The target was a DUF1488 domain-containing protein from Rhizobium.

Target sequence: MPLSFPNHMRSFDQTGNRVRFAGYDGVFEVQFYIEADVLRKLSTRSAFAESDLLITFDDCRDEILSVARKAYNRGHSHTICTLTVADFH

Starting binder sequence: MSEAEKILLDAIDKYEDENLKRKIKKLVKKVMKKPEARKKLEKAIKERYRGGFKKFAPPEAVFEYLKSLL

Computed backbone of the complex, before any changes:
Amino acid sequence: MPLSFPNHMRSFDQTGNRVRFAGYDGVFEVQFYIEADVLRKLSTRSAFAESDLLITFDDCRDEILSVARKAYNRGHSHTICTLTVADFH
Amino acid sequence: MSEAEKILLDAIDKYEDENLKRKIKKLVKKVMKKPEARKKLEKAIKERYRGGFKKFAPPEAVFEYLKSLL
Repeated sequence: MPLSFPNHMRSFDQTGNRVRFAGYDGVFEVQFYIEADVLRKLSTRSAFAESDLLITFDDCRDEILSVARKAYNRGHSHTICTLTVADFH
Repeated sequence: MSEAEKILLDAIDKYEDENLKRKIKKLVKKVMKKPEARKKLEKAIKERYRGGFKKFAPPEAVFEYLKSLL
């Protein structure tokens, strides 16, 4: 069954400087992170504040989730999946 | 009762929404009565659980997944 993202929940993980979100593989949760560096690269803003991380995530959600599905499938379905600059081409 | 079914039912019992919990348990029974759906569910749970998956999806996501097997 394909990875699903049935809700739009995401939050800032201050300790890791990344945005956390969740996907679901059947009955199990998969914890996702996307590094702040990725979001800064996706943004066209000249000044990029912490508040811009979630705004950028929301603006680029479809692309981020597409990359998340590919990374999850490539990584042998790990319970935690972190998206880095290398995952975005 | 199979190991996969026990694992899933234990997780469902922890959900707080009694109405949704009841609906999900009914779906589990339906899935278990259909050999191909049962086989898919049990394989998916066993492989992931033994692979270290231990956090379960919220009840709404579990409900939709079980429906998709029928």

Every structure here was computed, and every effect on binding was inferred from those modelled complexes rather than measured.

## Variant 1

We began with Leu8Ala/Phe56Trp/Pro58Val in the binder, and computed binding went down sharply. In the starting binder, our working design, Leu8 had rested on target Val27, Phe56 on target Val27 and Phe28, and Pro58 on target Tyr24. The variant could not be placed reliably, so its contacts were unknown and the working design stayed.

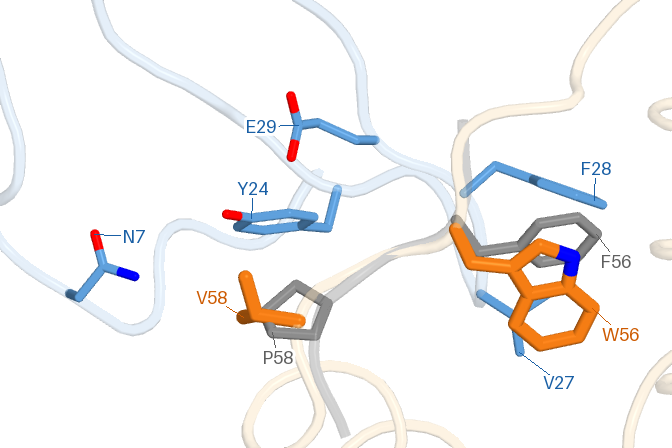
Phe56Trp/Pro58Val, with old side chains gray, new ones orange, and target residues including Tyr24, Val27 and Phe28 blue. These views use one predicted model apiece and draw its polar contacts as dashes; the text counts only contacts that most of the models share.

## Variant 2

Phe56Asn/Ala61Leu/Tyr65Phe was predicted to be highly deleterious. Binder Ala61 had sat against target Tyr24, and Tyr65 against target Met1, Gly26 and Val27. No dependable complex emerged, but polar asparagine plausibly suited the greasy surface under Phe56 poorly.

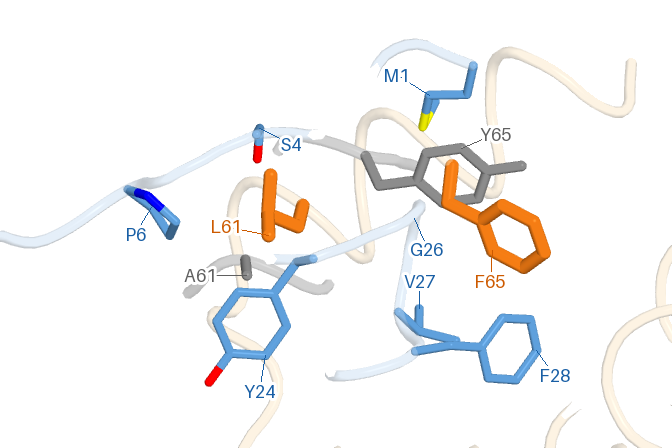
Ala61Leu/Tyr65Phe with target Met1, Tyr24, Gly26 and Val27.

## Variant 3

With Arg48Gln/Gly52Pro/Phe53Ile, predicted affinity decreased steeply. Binder Arg48 had formed a salt bridge with target Asp25, while Phe53 had nestled among target Phe28, Tyr72, Ser77, His78 and Thr79. The new arrangement was uncertain. Glutamine lacked the bridge's charge, and proline may have strained the loop where glycine had grazed Thr79.

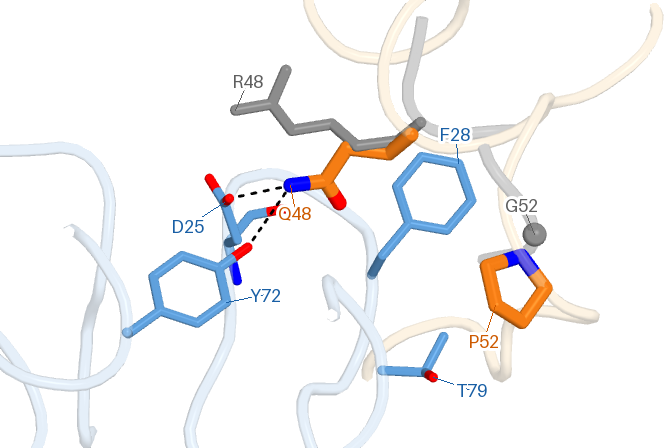
Arg48Gln/Gly52Pro with target Asp25, Phe28, Tyr72 and Thr79.

## Variant 4

Next came Phe53Asn/Ala57Val/Ala61Lys, and the modelled interface deteriorated badly. Both binder alanines had lain against target Tyr24, with Ala57 also hydrogen bonded to target Val27, backbone to backbone. Without a trustworthy placement, crowding there and the loss of the Phe53 ring were only candidate explanations.

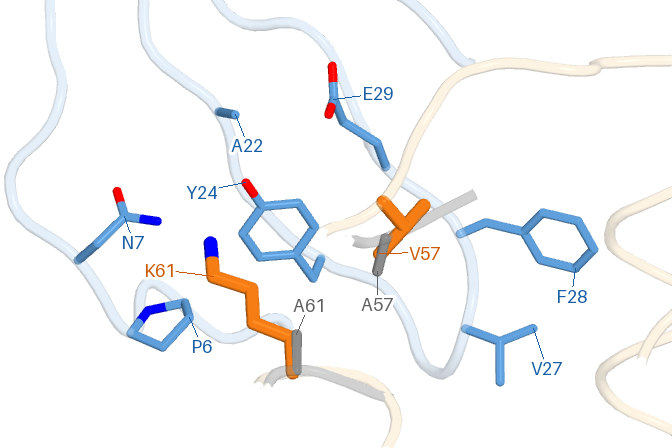
Ala57Val/Ala61Lys laid onto the earlier design's pose, with target Tyr24 and Val27.

## Variant 5

Arg48Asn/Phe56Trp/Ala57Tyr was predicted to be very harmful, and its position on the target was unresolved. The swaps removed the charge paired with target Asp25 and added bulk where the binder loop had met target Val27. Either could have mattered.

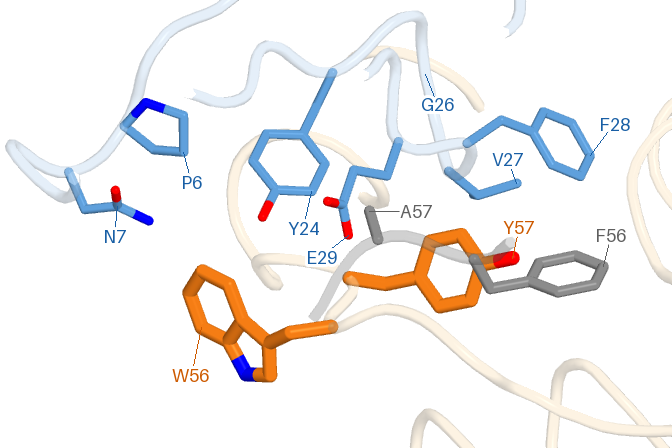
Phe56Trp/Ala57Tyr with target Tyr24, Val27 and Phe28.

## Variant 6

For Ile24Leu/Lys30Glu/Phe53Leu, computed binding went down. Binder positions 24 and 30 had no lasting target contact before or after. Leu53 kept target Phe28 and Thr79 and gained Val30, but lost Tyr72, Ser77 and His78. This suggested that the ring's reach mattered, although that swap was not tested alone.

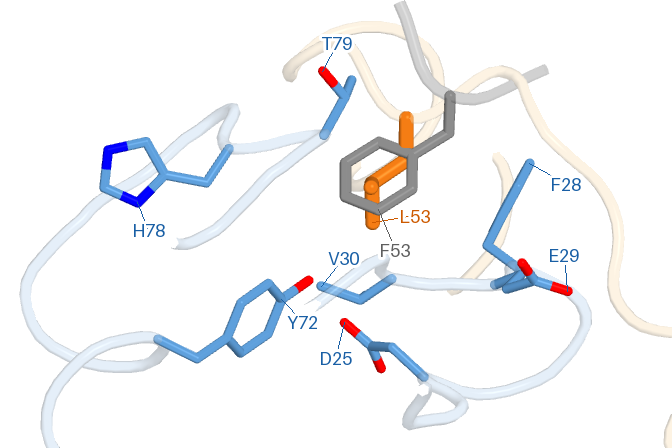
Phe53Leu with target Phe28, Val30, Tyr72 and Thr79.

## Variant 7

Ile45Val/Phe53His/Phe56Tyr brought a large decrease in predicted affinity. All the original residues had leaned on target Phe28. The model found no convincing fit, perhaps because shortening one side chain and making the others more polar weakened the hydrophobic cover over that ring.

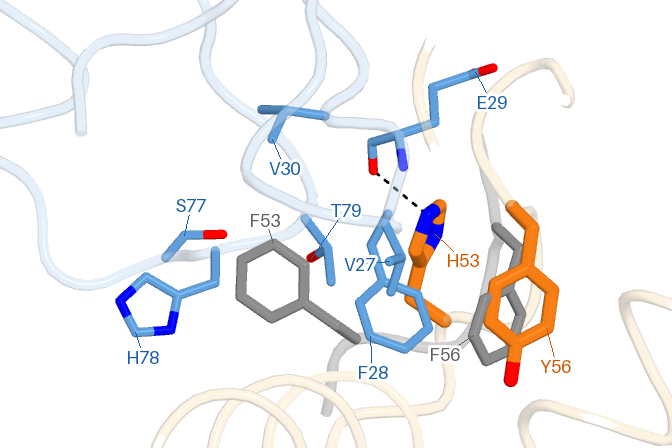
Phe53His/Phe56Tyr with target Val27, Phe28 and His78.

## Variant 8

Leu8Ile/Arg48His/Ala57Leu was predicted to be strongly deleterious, leaving no reliable contacts to inspect. Histidine, shorter and usually uncharged, probably could not replace arginine opposite target Asp25. The other swaps reshaped side chains that had touched target Val27, and Leu57 may have hindered the backbone pairing there.

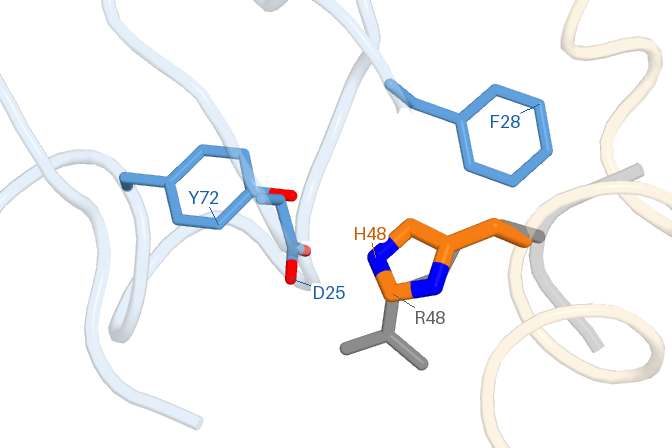
Arg48His laid onto the earlier design's pose, with target Asp25, Phe28 and Tyr72.

## Variant 9

After Ile45Leu/Phe53Met/Phe56Ile, the modelled interface deteriorated. Each new side chain still met target Phe28, but Leu45 and Ile56 lost target Val27, and Met53 lost target Tyr72, Ser77 and His78. Binder Tyr49 also came away from Phe28. Staying hydrophobic was apparently not enough, and the starting sequence remained the working design.

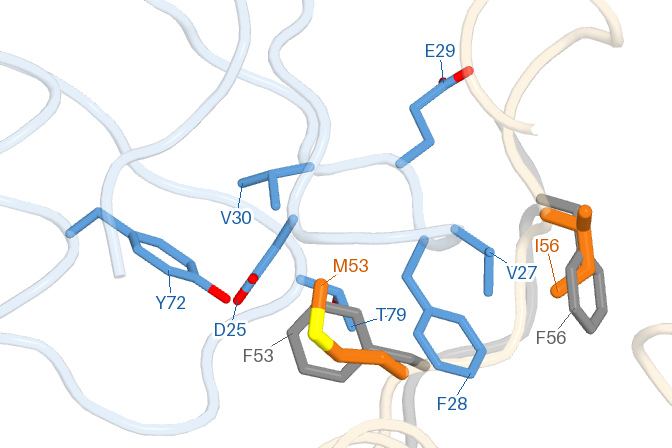
Phe53Met/Phe56Ile with target Val27, Phe28 and Thr79.

## Variant 10

Phe53Asn/Lys55Leu/Val62Thr sent computed binding far down. Binder Lys55 had held target Glu29 through both its backbone and a salt bridge, and Val62 had touched target Val27. The variant's placement was doubtful; likely costs included the missing charge, the missing ring and a polar group beside Val27.

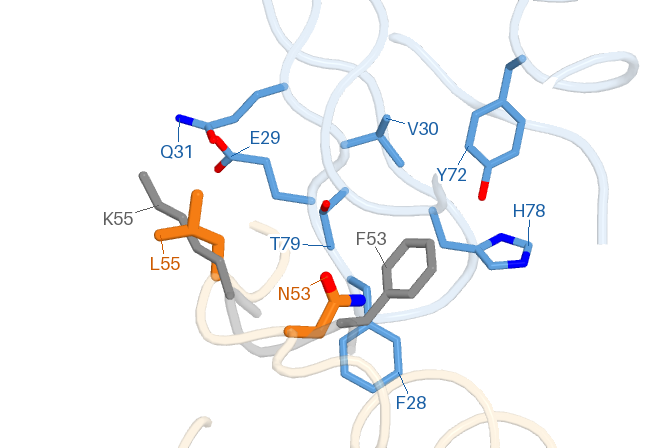
Phe53Asn/Lys55Leu with target Phe28, Glu29 and Tyr72.

## Variant 11

With Ala44Ser/Gly51Ala/Phe53Tyr, predicted affinity increased. Binder Tyr53 stayed against target Phe28 and Thr79 and hydrogen bonded to Tyr72, though it no longer packed against Ser77 or His78. Position 44 went from brushing target Phe28 to brushing Gly26, and position 51 remained without steady contact. A ring with a polar tip thus seemed the likeliest explanation, but no swap was isolated. This variant became the working design.

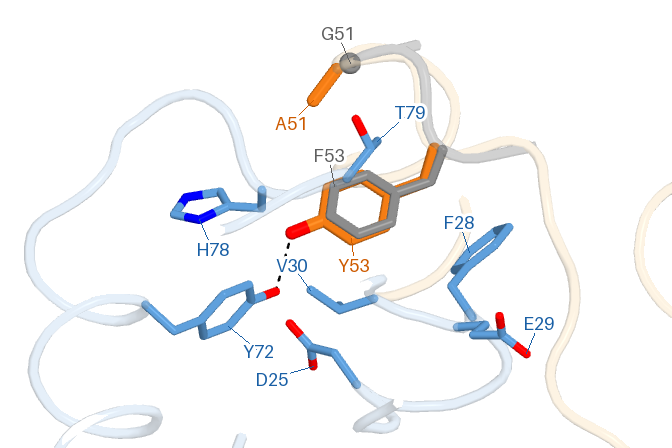
Gly51Ala/Phe53Tyr with target Phe28, Tyr72 and Thr79.

## Variant 12

Tyr49Trp/Lys54Val/Leu69Ala was predicted to be harmful. Binder positions 49 and 69 lost faint contacts with target Phe28 and Met1, respectively. Val54 and Ile45 gained packing on Phe28, and Arg48 reached target Tyr72 and His78. However, Ile45 left target Val27 and Tyr53 lost its hydrogen bond to Tyr72, which may have outweighed those gains.

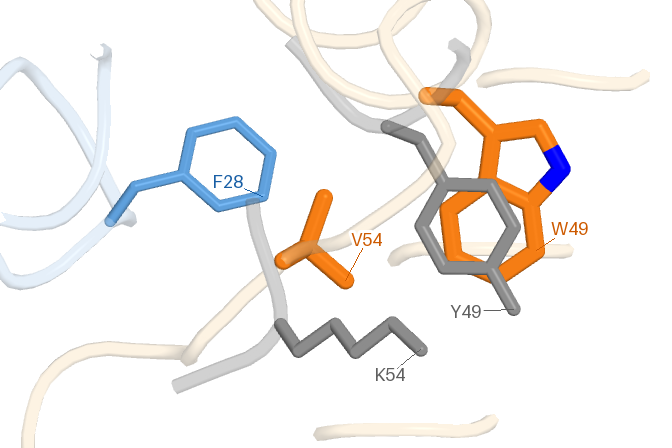
Tyr49Trp/Lys54Val with target Phe28.

## Variant 13

Under Tyr49Gln/Phe56Leu/Leu69Ala, the modelled interface deteriorated severely, and no credible complex remained. Binder Tyr49 and Leu69 had only skimmed the target, whereas Phe56 had covered target Val27 and Phe28. Leucine may have fitted there poorly, but the contacts did not explain so large a drop.

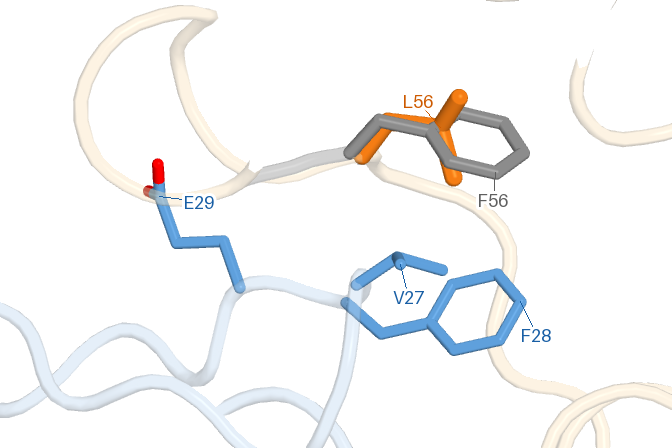
Phe56Leu with target Val27, Phe28 and Glu29.

## Variant 14

Lys54Arg/Pro58Glu/Tyr65Lys decreased predicted affinity. Binder position 54 still just brushed target Phe28. Glu58 traded proline's packing on target Tyr24 for glancing contacts with Asn7 and Tyr24, while Lys65 kept target Met1 and Gly26 but lost Val27. Flexible, charged side chains seemed to cover this surface less well.

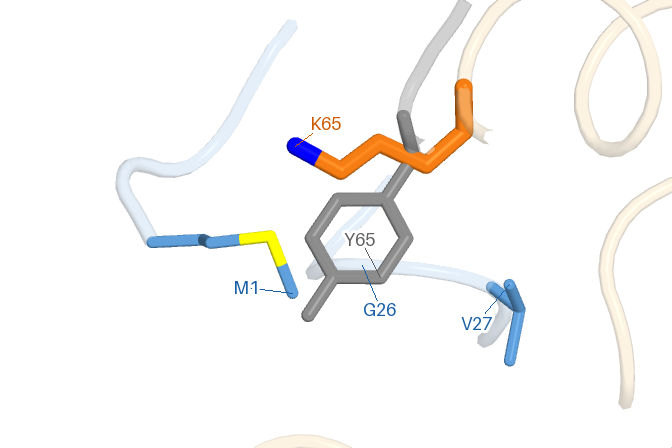
Tyr65Lys with target Met1, Gly26 and Val27.

## Variant 15

Then came Lys54Arg/Phe56Ile/Ala57Gly, and computed binding went up. Binder Ile56 kept target Val27 and Phe28, Gly57 gave up target Tyr24 but retained the backbone hydrogen bond to Val27, and Arg54 remained marginal. Elsewhere, Ile45 gained target Phe28, Glu60 met target Pro6, and Tyr53 hydrogen bonded to the backbone of target His78.

Smaller residues may have let the loop settle better. Since Ile56 had lost Val27 in variant 9, its fit apparently depended on its neighbours. All three swaps entered the working design.

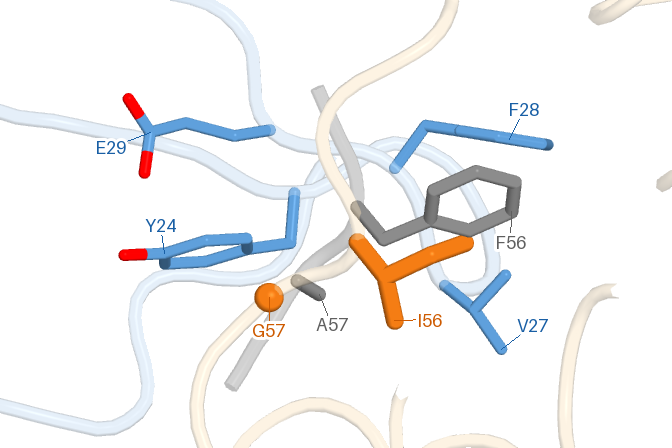
Phe56Ile/Ala57Gly with target Tyr24, Val27 and Phe28.

## Variant 16

Arg48Tyr/Ile56Lys/Val62Ala was predicted to be severely deleterious. No clear binding position emerged, but the old contacts suggested reasons: target Asp25 lost its charged partner, a charge replaced the hydrophobic cover on target Val27 and Phe28, and alanine offered Val27 less surface.

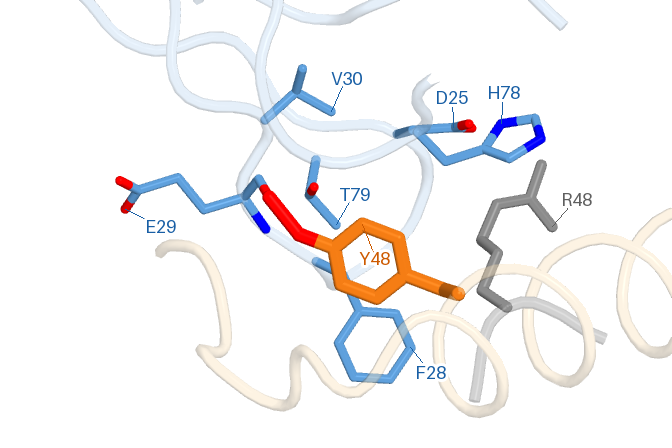
Arg48Tyr with target Asp25 and Phe28.

## Variant 17

With Tyr53Glu/Arg54His/Glu60Lys, computed binding plunged, and the complex was poorly defined. Binder Arg54 had hardly touched the target. More probably, the cost came from removing the tyrosine that engaged target Phe28, Tyr72 and His78, or the glutamate that lay on target Pro6 and hydrogen bonded to Asn7.

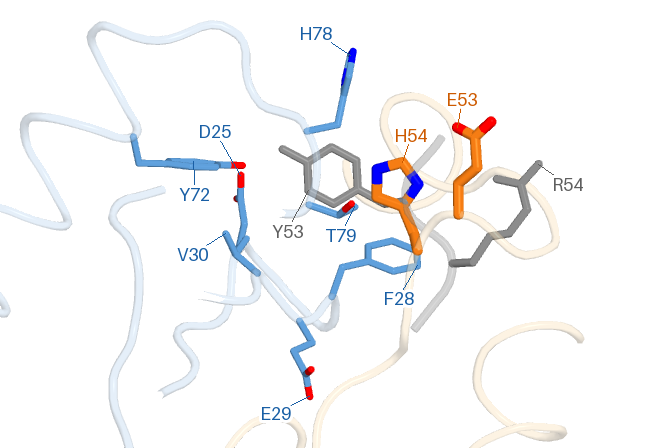
Tyr53Glu/Arg54His laid onto the earlier design's pose, with target Phe28, Tyr72 and His78.

## Variant 18

Ser44Ala/Tyr53Arg/Arg54Lys greatly decreased predicted affinity. Binder positions 44 and 54 stayed peripheral. Arg53 kept target Phe28, formed a salt bridge with Asp25, and hydrogen bonded to Tyr72 and the His76 backbone. Yet it lost His78 and Thr79, and binder Ile45 lost target Val27. The new polar contacts apparently could not compensate, and the working design stood.

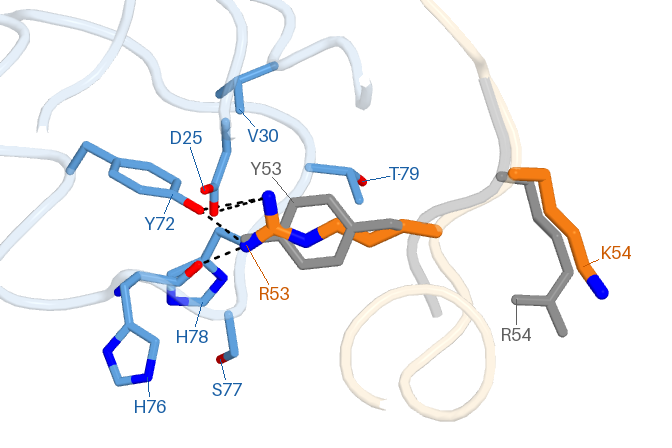
Tyr53Arg/Arg54Lys with target Asp25, Tyr72, His76 and His78.

## What the predictions favored

The best design was variant 15, carrying Ala44Ser/Gly51Ala/Phe53Tyr/Lys54Arg/Phe56Ile/Ala57Gly, and its predicted binding was far better than at the start.

Final binder sequence: MSEAEKILLDAIDKYEDENLKRKIKKLVKKVMKKPEARKKLEKSIKERYRAGYRKIGPPEAVFEYLKSLL

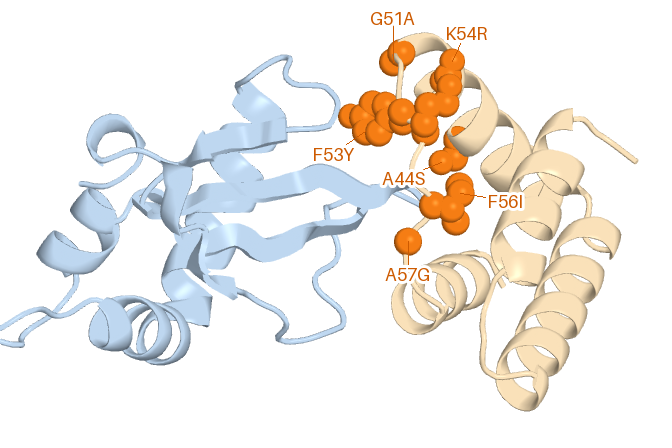
The final complex, with the target pale blue, the binder pale orange, and side chains that differ from the start as orange spheres.

So what did this target want? The predictions favored hydrophobic cover over its Val27 and Phe28, supplied by binder Leu8, Ile45, Tyr49, Ile56, Val62 and Tyr65. They favored positive charges at binder 48 and 55, opposite target Asp25 and Glu29, with backbone pairing from binder 55 and 57. At 53 they preferred tyrosine, which combined packing with hydrogen bonds to target Tyr72 and His78. Around the edge, compact binder Pro58 and Ala61 met target Tyr24, while Glu60 and Glu64 hydrogen bonded to target Asn7 and Ser4.

Because swaps always came in groups, the warnings were inferences too. The predictions disfavored replacing binder Arg48, enlarging 57 or 61, putting tryptophan or polar residues at 56, and exchanging phenylalanine or tyrosine at 53 for smaller or charged side chains.